Side-chain replacements in a minibinder against insulin-like growth factor binding protein 7

An exposed protein surface built from strands and loops poses a chemical problem: nonpolar side chains lie among charged and polar groups that water already solvates well. A binder has to fit that surface while making up for the water it displaces. Here the surface belongs to insulin-like growth factor binding protein 7, and the binder is a helical minibinder of 84 residues. All structures and binding effects described here are inferred by computation, and none has been measured.

The target sequence is: GPSIVTPPKDIWNVTGAKIYMSCEVLGVPTPVLTWNKILRGQYGVQRLELLPGDRDNLAIQTRGGPEKHEVTGWVLISPLSKEDAGEYECHASNSKGEATASARITVVDALQEIP

The starting binder sequence is: GPTLAELAALRREVQRNFERTLAYYRRRKRAAAGEAERLRRARRDPEDAEELAEELGRRIGYVYRTHAEFVLNISLEEAALRRQ

The two are predicted to dock like this:
Amino acid sequence: GPSIVTPPKDIWNVTGAKIYMSCEVLGVPTPVLTWNKILRGQYGVQRLELLPGDRDNLAIQTRGGPEKHEVTGWVLISPLSKEDAGEYECHASNSKGEATASARITVVDALQEIP
Amino acid sequence: GPTLAELAALRREVQRNFERTLAYYRRRKRAAAGEAERLRRARRDPEDAEELAEELGRRIGYVYRTHAEFVLNISLEEAALRRQ
């Protein structure tokens, strides 16, 4: 099945920043790469898929290459807000199976000073 | 833990996400199927486009199943809070 060649990494930054999260996957047949925001609570673990055009500050891109059957995906968030904090999952699937990797976005106030 | 109002808001967000996700995958599946047909008419290999369309179909099924589970879990939590 598909494999995660380069998993997304944890990101820490302040409100207002521009950040990128990336994921690189490989598989035959070429996998479909998607991004989810992970919600954890008493009702279990749930996934909300990130879609192009969902939010003004969020963009999703995917591209093939450089190798045949390789797909790279990005999540761009600009400007970063506290509501963007949380766990994000890169998900790759094809007819042979699936693979996932996750990373956390941590956000602090840009003007966070000691009172 | 979550309040009933927070669960109601989550239910609305989940429903919107579900509807948008289905529309997105349906559009992509139609595009892949159309590309496969275009390639067949041009006597070129449609296999990659056919595989993409099939995977998007499996993804649509997954979206339905996970939505149903999510909604059920929200409903169970609402019921638990109402018993308190």

Each step makes one replacement in the binder and compares the variant with the reference, meaning the best design so far. The starting binder is the first reference.

Step 1 is p.Arg59Gln, in helix 2, and predicted binding stays about level with the reference. The arginine forms a salt bridge with target Glu49 and a hydrogen bond to target His91, whereas glutamine hydrogen-bonds to target Ser93. Elsewhere, binder Asp48 and Leu56 come to rest against target Pro66 and Val32, respectively. The new contacts may offset the lost ones, or the salt bridge may be worth little. Arg59 stays.

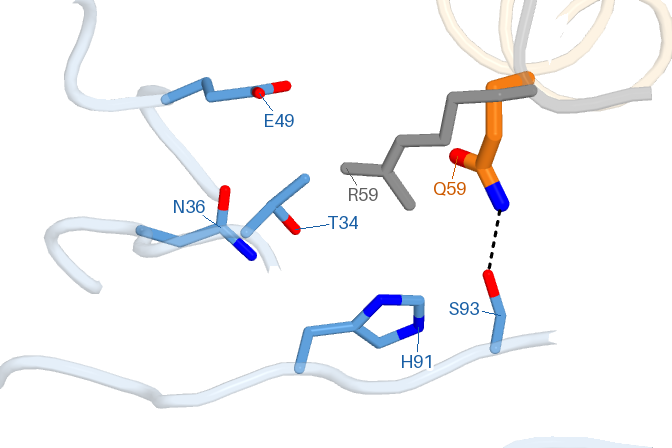
Close-up of p.Arg59Gln, with the old side chain in gray, the new one in orange, and target Thr34, Asn36, Glu49, His91 and Ser93 in blue. The close-ups each come from a single predicted structure, whose polar contacts are dashed; the description keeps to bonds found in a majority of the models.

Given p.Tyr25Leu in helix 1, the variant of step 2 is expected to fall short of the reference in binding. The tyrosine lies against target Thr34 and Glu49 and hydrogen-bonds to the glutamate. The leucine variant cannot be placed reliably on the target, so its contacts are unknown. Leucine is shorter and has no polar tip, which could account for the loss. Tyr25 is retained.

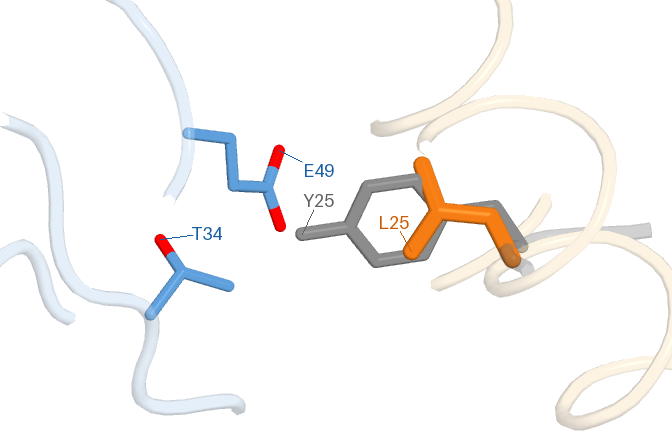
The p.Tyr25Leu replacement beside target Thr34 and Glu49.

In step 3, p.Arg59Tyr greatly enhances predicted affinity. In place of arginine's links to target Glu49 and His91, the tyrosine settles against target Val32, Thr34 and Glu49 and hydrogen-bonds to Thr34 and Glu49. Its neighbours adjust as well. Binder Tyr62 now touches target His91, while binder Glu55 leaves target Val32 and Ser93 for Pro29 and the backbone of Ser95.

Tyrosine probably suits this spot because its ring covers nonpolar surface while its hydroxyl satisfies nearby polar groups, a combination neither arginine nor glutamine offers. This variant becomes the reference.

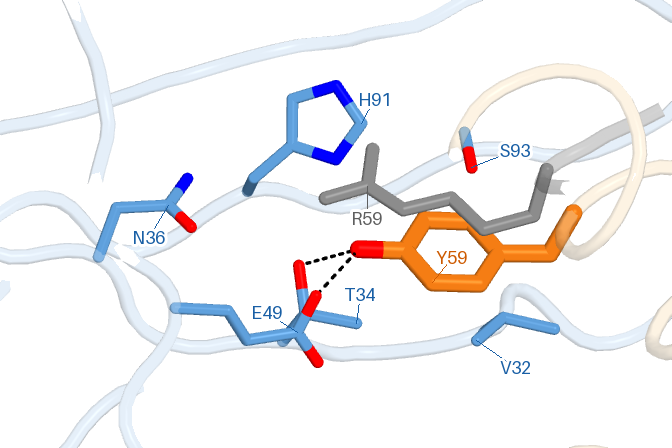
The p.Arg59Tyr replacement among target Val32, Thr34, Asn36, Glu49, His91 and Ser93.

The p.Tyr62Asn variant of step 4 is predicted to show far weaker binding than the reference. Binder Tyr62, on helix 2, leans on target His91, while the shorter asparagine finds no lasting partner. Lost packing is a possible cause, but one replacement cannot separate the cost of removing a ring from that of introducing asparagine, which tends to be unfavorable in helices. The replacement is dropped.

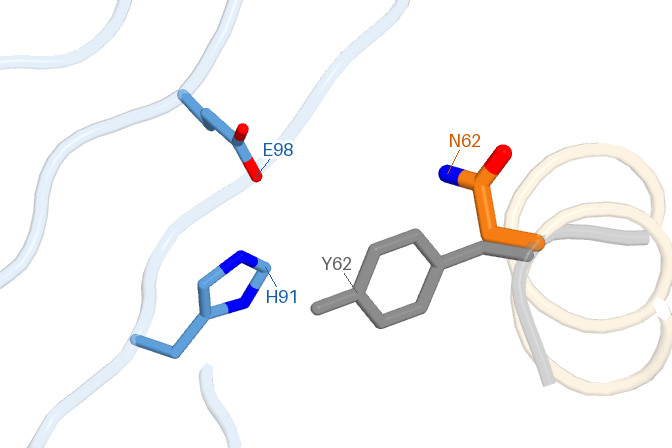
The p.Tyr62Asn replacement near target His91 and Glu98.

Step 5, p.Pro2Arg, is computed to be affinity-enhancing. The proline, in the binder's N-terminal loop, has no persistent contact with the target. Arginine hydrogen-bonds to target Gln46 and to the backbone of target Arg40. In addition, binder Thr21 meets target Glu49, and binder Glu77 meets target Gln42. A long side chain tipped with hydrogen-bond donors can plausibly reach partners that proline cannot. Arg2 joins Tyr59 in the reference.

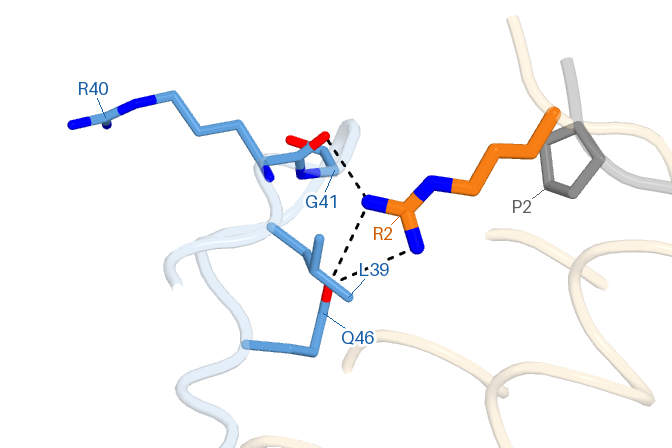
The p.Pro2Arg replacement with target Leu39, Arg40, Gly41 and Gln46.

Step 6 is p.Ile60Met, in helix 2, and modelled binding is essentially unchanged. Neither hydrophobic side chain keeps in touch with the target. Consecutive residues point in different directions around a helix, so sitting next to binder Tyr59 need not put a residue in the interface. Ile60 stays.

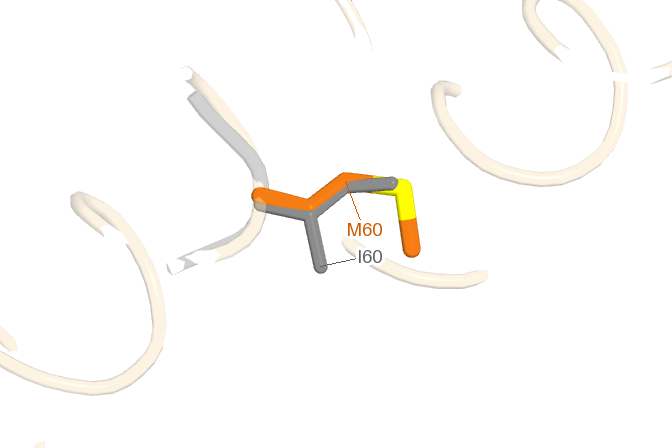
The p.Ile60Met replacement, with no target residue near enough to draw.

With p.Tyr25Val in step 7, the variant is expected to fall far below the reference in binding. Valine keeps neither the packing against target Thr34 and Glu49 nor the hydrogen bond to Glu49. The binder also shifts on the target, and its Glu77 parts from target Gln42. This movement suggests that Tyr25 helps position the whole binder, a job for which valine appears too short. The reference stands.

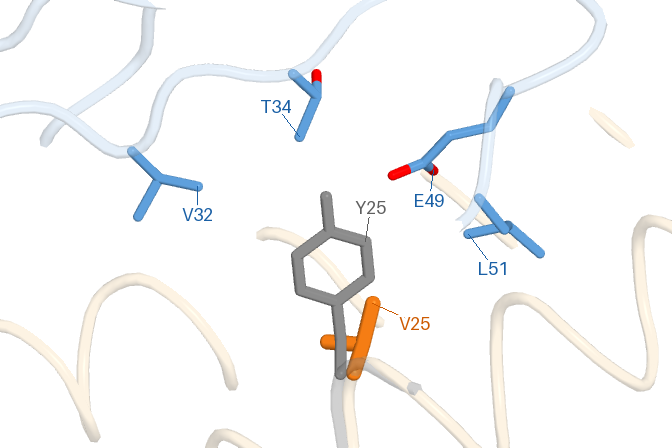
The p.Tyr25Val replacement with target Val32, Thr34, Glu49 and Leu51.

In step 8, p.Phe70Asn in helix 2 raises predicted affinity. The phenylalanine lies across target Val45, Gln46 and Arg47. Asparagine still touches Gln46 and adds a hydrogen bond to the backbone of Arg47. Binder Asn73 also gains contact with target Gly44 and a hydrogen bond to the backbone of target Val45. Farther along the helix, binder Tyr62 gains a hydrogen bond to target Asn36, and binder Glu55 loses its packing against target Ser95.

This target strand evidently has backbone groups available, and a small amide that pairs with them may serve better than a ring that only covers them. Asn70 is carried forward with Arg2 and Tyr59.

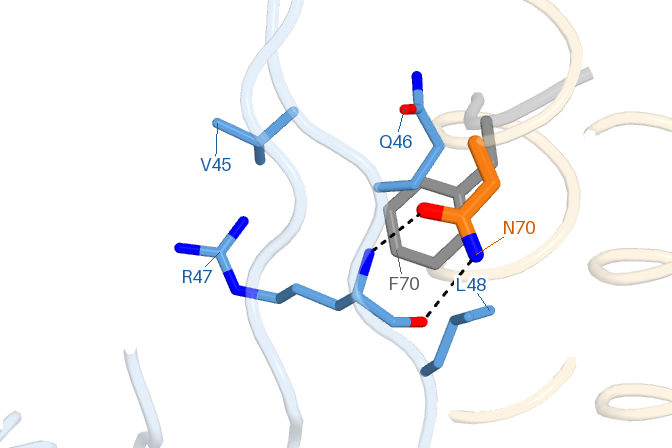
The p.Phe70Asn replacement along target Val45, Gln46, Arg47 and Leu48.

Step 9 gives the p.Tyr24Phe variant, whose binding is predicted to be on par with the reference. Either ring, projecting from helix 1, rests on target Leu51 and Pro52, and the variant also brings binder Asp48 against target Pro66. Because the ring's partners are nonpolar, the hydroxyl probably contributes little. The reference keeps Tyr24.

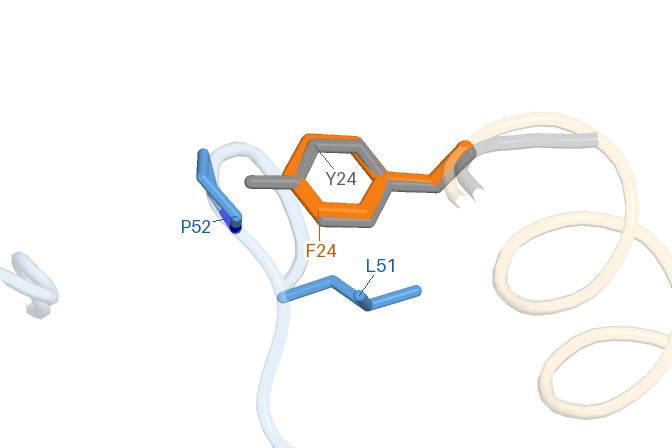
The p.Tyr24Phe replacement beside target Leu51 and Pro52.

Step 10, p.Tyr62Leu, comes out as affinity-neutral in the prediction. The tyrosine's hydrogen bond to target Asn36 and its contact with target His91 give way to leucine packing against target Glu98. In this reference, then, position 62 does not seem to need a ring. Tyr62 stays.

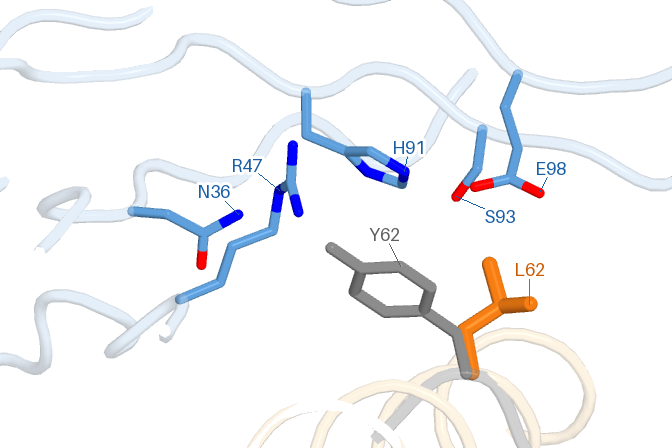
The p.Tyr62Leu replacement among target Asn36, Arg47, His91, Ser93 and Glu98.

Step 11 is p.Tyr62Ser, and predicted binding again holds about steady, so the reference is unchanged. Serine gives up target Asn36 and His91 without finding another stable partner. Asparagine also lacks a partner in step 4, yet fares far worse, and the contacts do not explain the difference. The reference has acquired Asn70 in between, so tolerance at position 62 may depend on the rest of the binder.

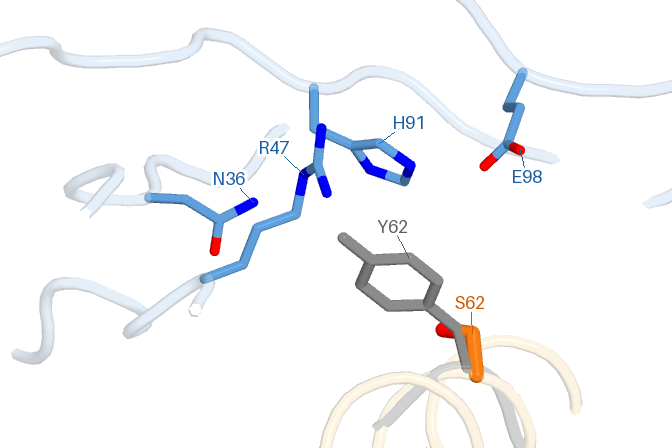
The p.Tyr62Ser replacement with target Asn36, Arg47, His91 and Glu98.

Given p.Glu51Gly in helix 2, the variant of step 12 is expected to roughly equal the reference in binding. The glutamate touches target Pro29 and hydrogen-bonds to the backbone of target Thr30, and glycine does neither. Contacts with this loop may bring little net benefit, as often happens where water competes for the same groups. Glu51 is retained.

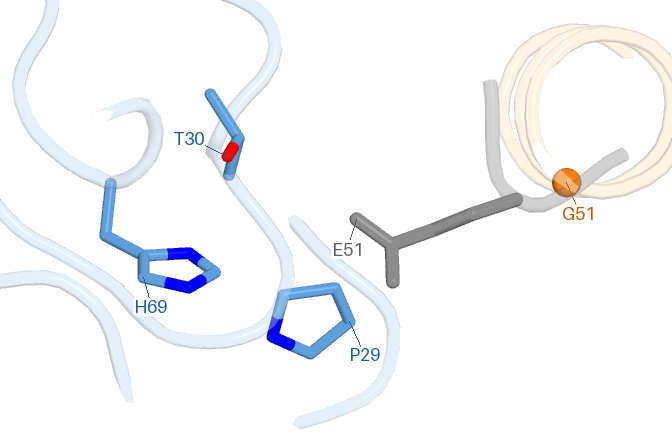
The p.Glu51Gly replacement near target Pro29, Thr30 and His69.

In step 13, p.Lys29Tyr in helix 1 is neutral with respect to computed affinity. Neither lysine nor tyrosine engages the target steadily, although binder Asp48 picks up contact with target Pro66. An aromatic ring presumably offers little when no surface is within reach. The replacement is not kept.

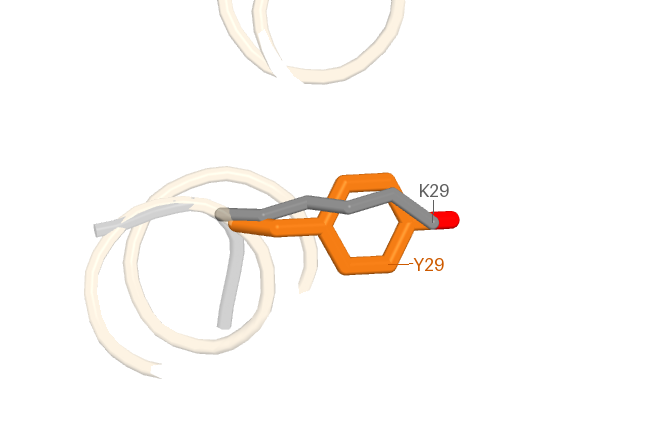
The p.Lys29Tyr replacement, with no target residue close enough to appear.

The p.Ala80Tyr variant of step 14 is predicted to bind about as well as the reference. Near the end of helix 2, alanine already touches target Tyr43, and the much larger tyrosine touches the same residue. The added bulk recruits no new partner, which may be why it brings no gain. Ala80 stays.

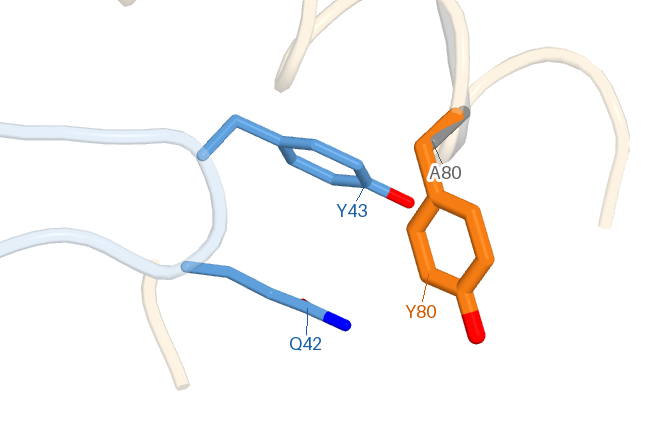
The p.Ala80Tyr replacement beside target Gln42 and Tyr43.

Step 15, p.Tyr25Phe, is computed to be strongly affinity-reducing. Tyrosine both touches and hydrogen-bonds to target Glu49, whereas phenylalanine holds no stable contact and the binder moves to a different position. The two side chains differ only by a hydroxyl, which leucine and valine also lack. The simplest inference is that its bond to the target carboxylate anchors helix 1. Tyr25 remains in the reference.

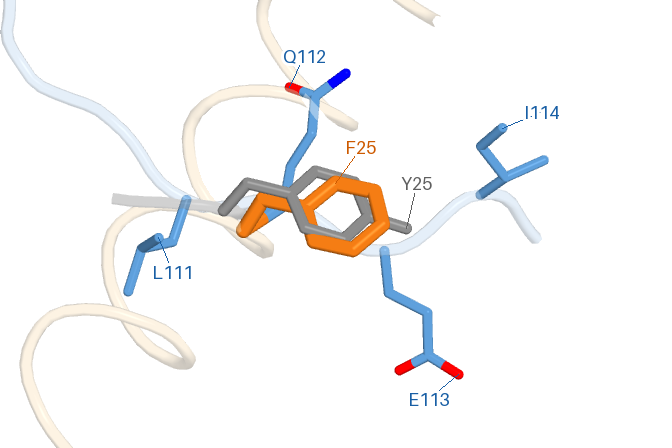
The p.Tyr25Phe replacement, with the old binder laid onto the new pose and target Leu111, Gln112, Glu113 and Ile114 drawn.

Step 16 is p.Tyr24Ile, and predicted binding deteriorates sharply. The tyrosine covers target Leu51 and Pro52, but the isoleucine variant yields no trustworthy arrangement from which to read contacts. Since phenylalanine is tolerated here, the requirement is probably a flat ring with enough reach, which branched isoleucine cannot supply despite being hydrophobic. Tyr24 is kept.

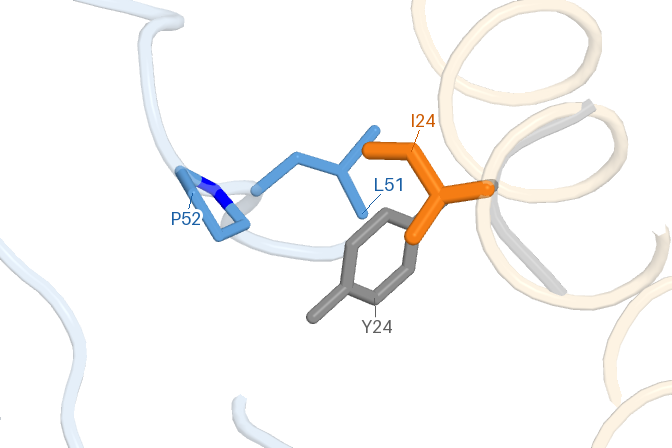
The p.Tyr24Ile variant laid onto the earlier design's pose, with target Leu51 and Pro52.

With p.Leu56Ile in helix 2, the variant of step 17 is expected to match the reference in binding. Leucine only grazes target Val32, and isoleucine has no sustained contact, so there is apparently little to lose. Leu56 stays.

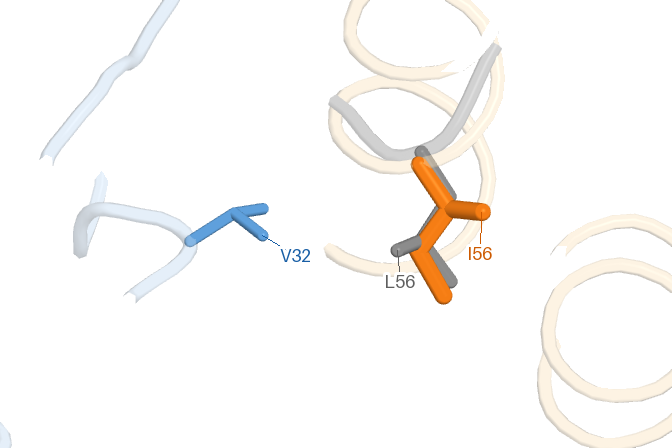
The p.Leu56Ile replacement near target Val32.

In step 18, p.Glu55Gln in helix 2 has no clear effect on predicted affinity. Glutamate lies against target Pro29 and Asn94 and hydrogen-bonds to the backbone and side chain of target Ser95. Glutamine retains only the contact with Asn94. As at binder position 51, the hydrogen bonds may scarcely repay the cost of taking a carboxylate out of water. Glu55 is retained.

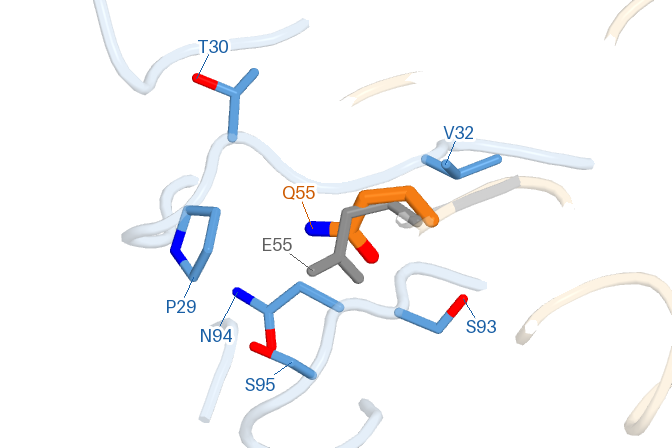
The p.Glu55Gln replacement among target Pro29, Thr30, Val32, Ser93, Asn94 and Ser95.

The p.Thr66Ile variant of step 19 is predicted to show binding comparable to the reference. On helix 2, threonine just brushes target Arg47, and isoleucine packs against it more fully. The extra contact seems too modest to matter, and the reference keeps Thr66.

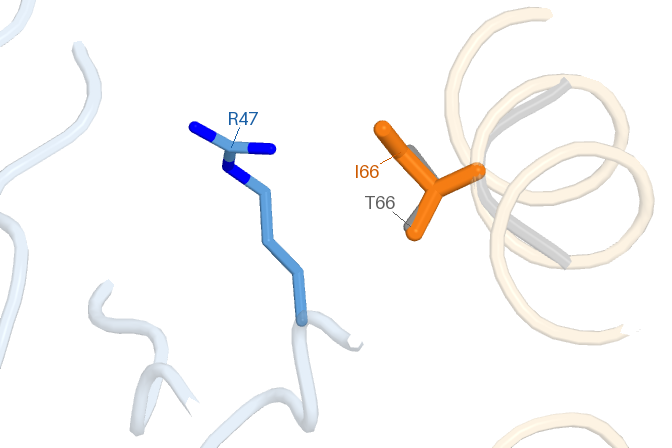
The p.Thr66Ile replacement beside target Arg47.

The best design overall is the reference established in step 8, which carries p.Pro2Arg, p.Arg59Tyr and p.Phe70Asn. It is predicted to bind far better than the starting binder, and its interface is modelled with confidence.

Its sequence is: GRTLAELAALRREVQRNFERTLAYYRRRKRAAAGEAERLRRARRDPEDAEELAEELGRYIGYVYRTHAENVLNISLEEAALRRQ

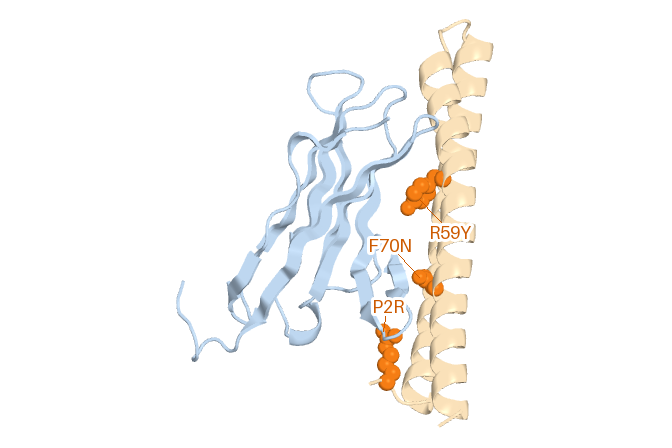
The whole final complex, with the target in pale blue, the binder in pale orange, and the side chains that differ from the start as orange spheres.

The predictions favor a binder that engages target Glu49 with tyrosines at positions 25 and 59. Position 25 appears to need the hydroxyl, while Tyr59 combines hydrogen bonding with coverage of target Val32 and Thr34. At binder position 24, they favor an aromatic ring over target Leu51 and Pro52, with or without a hydroxyl. Around target Gln46, they favor polar side chains that can reach backbone groups, namely a small amide at binder position 70 and a long arginine at position 2.

The replacements tried at binder positions 29, 51, 55, 56, 60, 66 and 80 make little predicted difference, even where contacts disappear. Binder position 62 calls for more caution, since it accepts leucine or serine in the best design but fares badly with asparagine in an earlier one. Above all, the predictions argue against giving up the tyrosine at binder position 25, even for phenylalanine, and against trading the ring at position 24 for a branched aliphatic side chain such as isoleucine.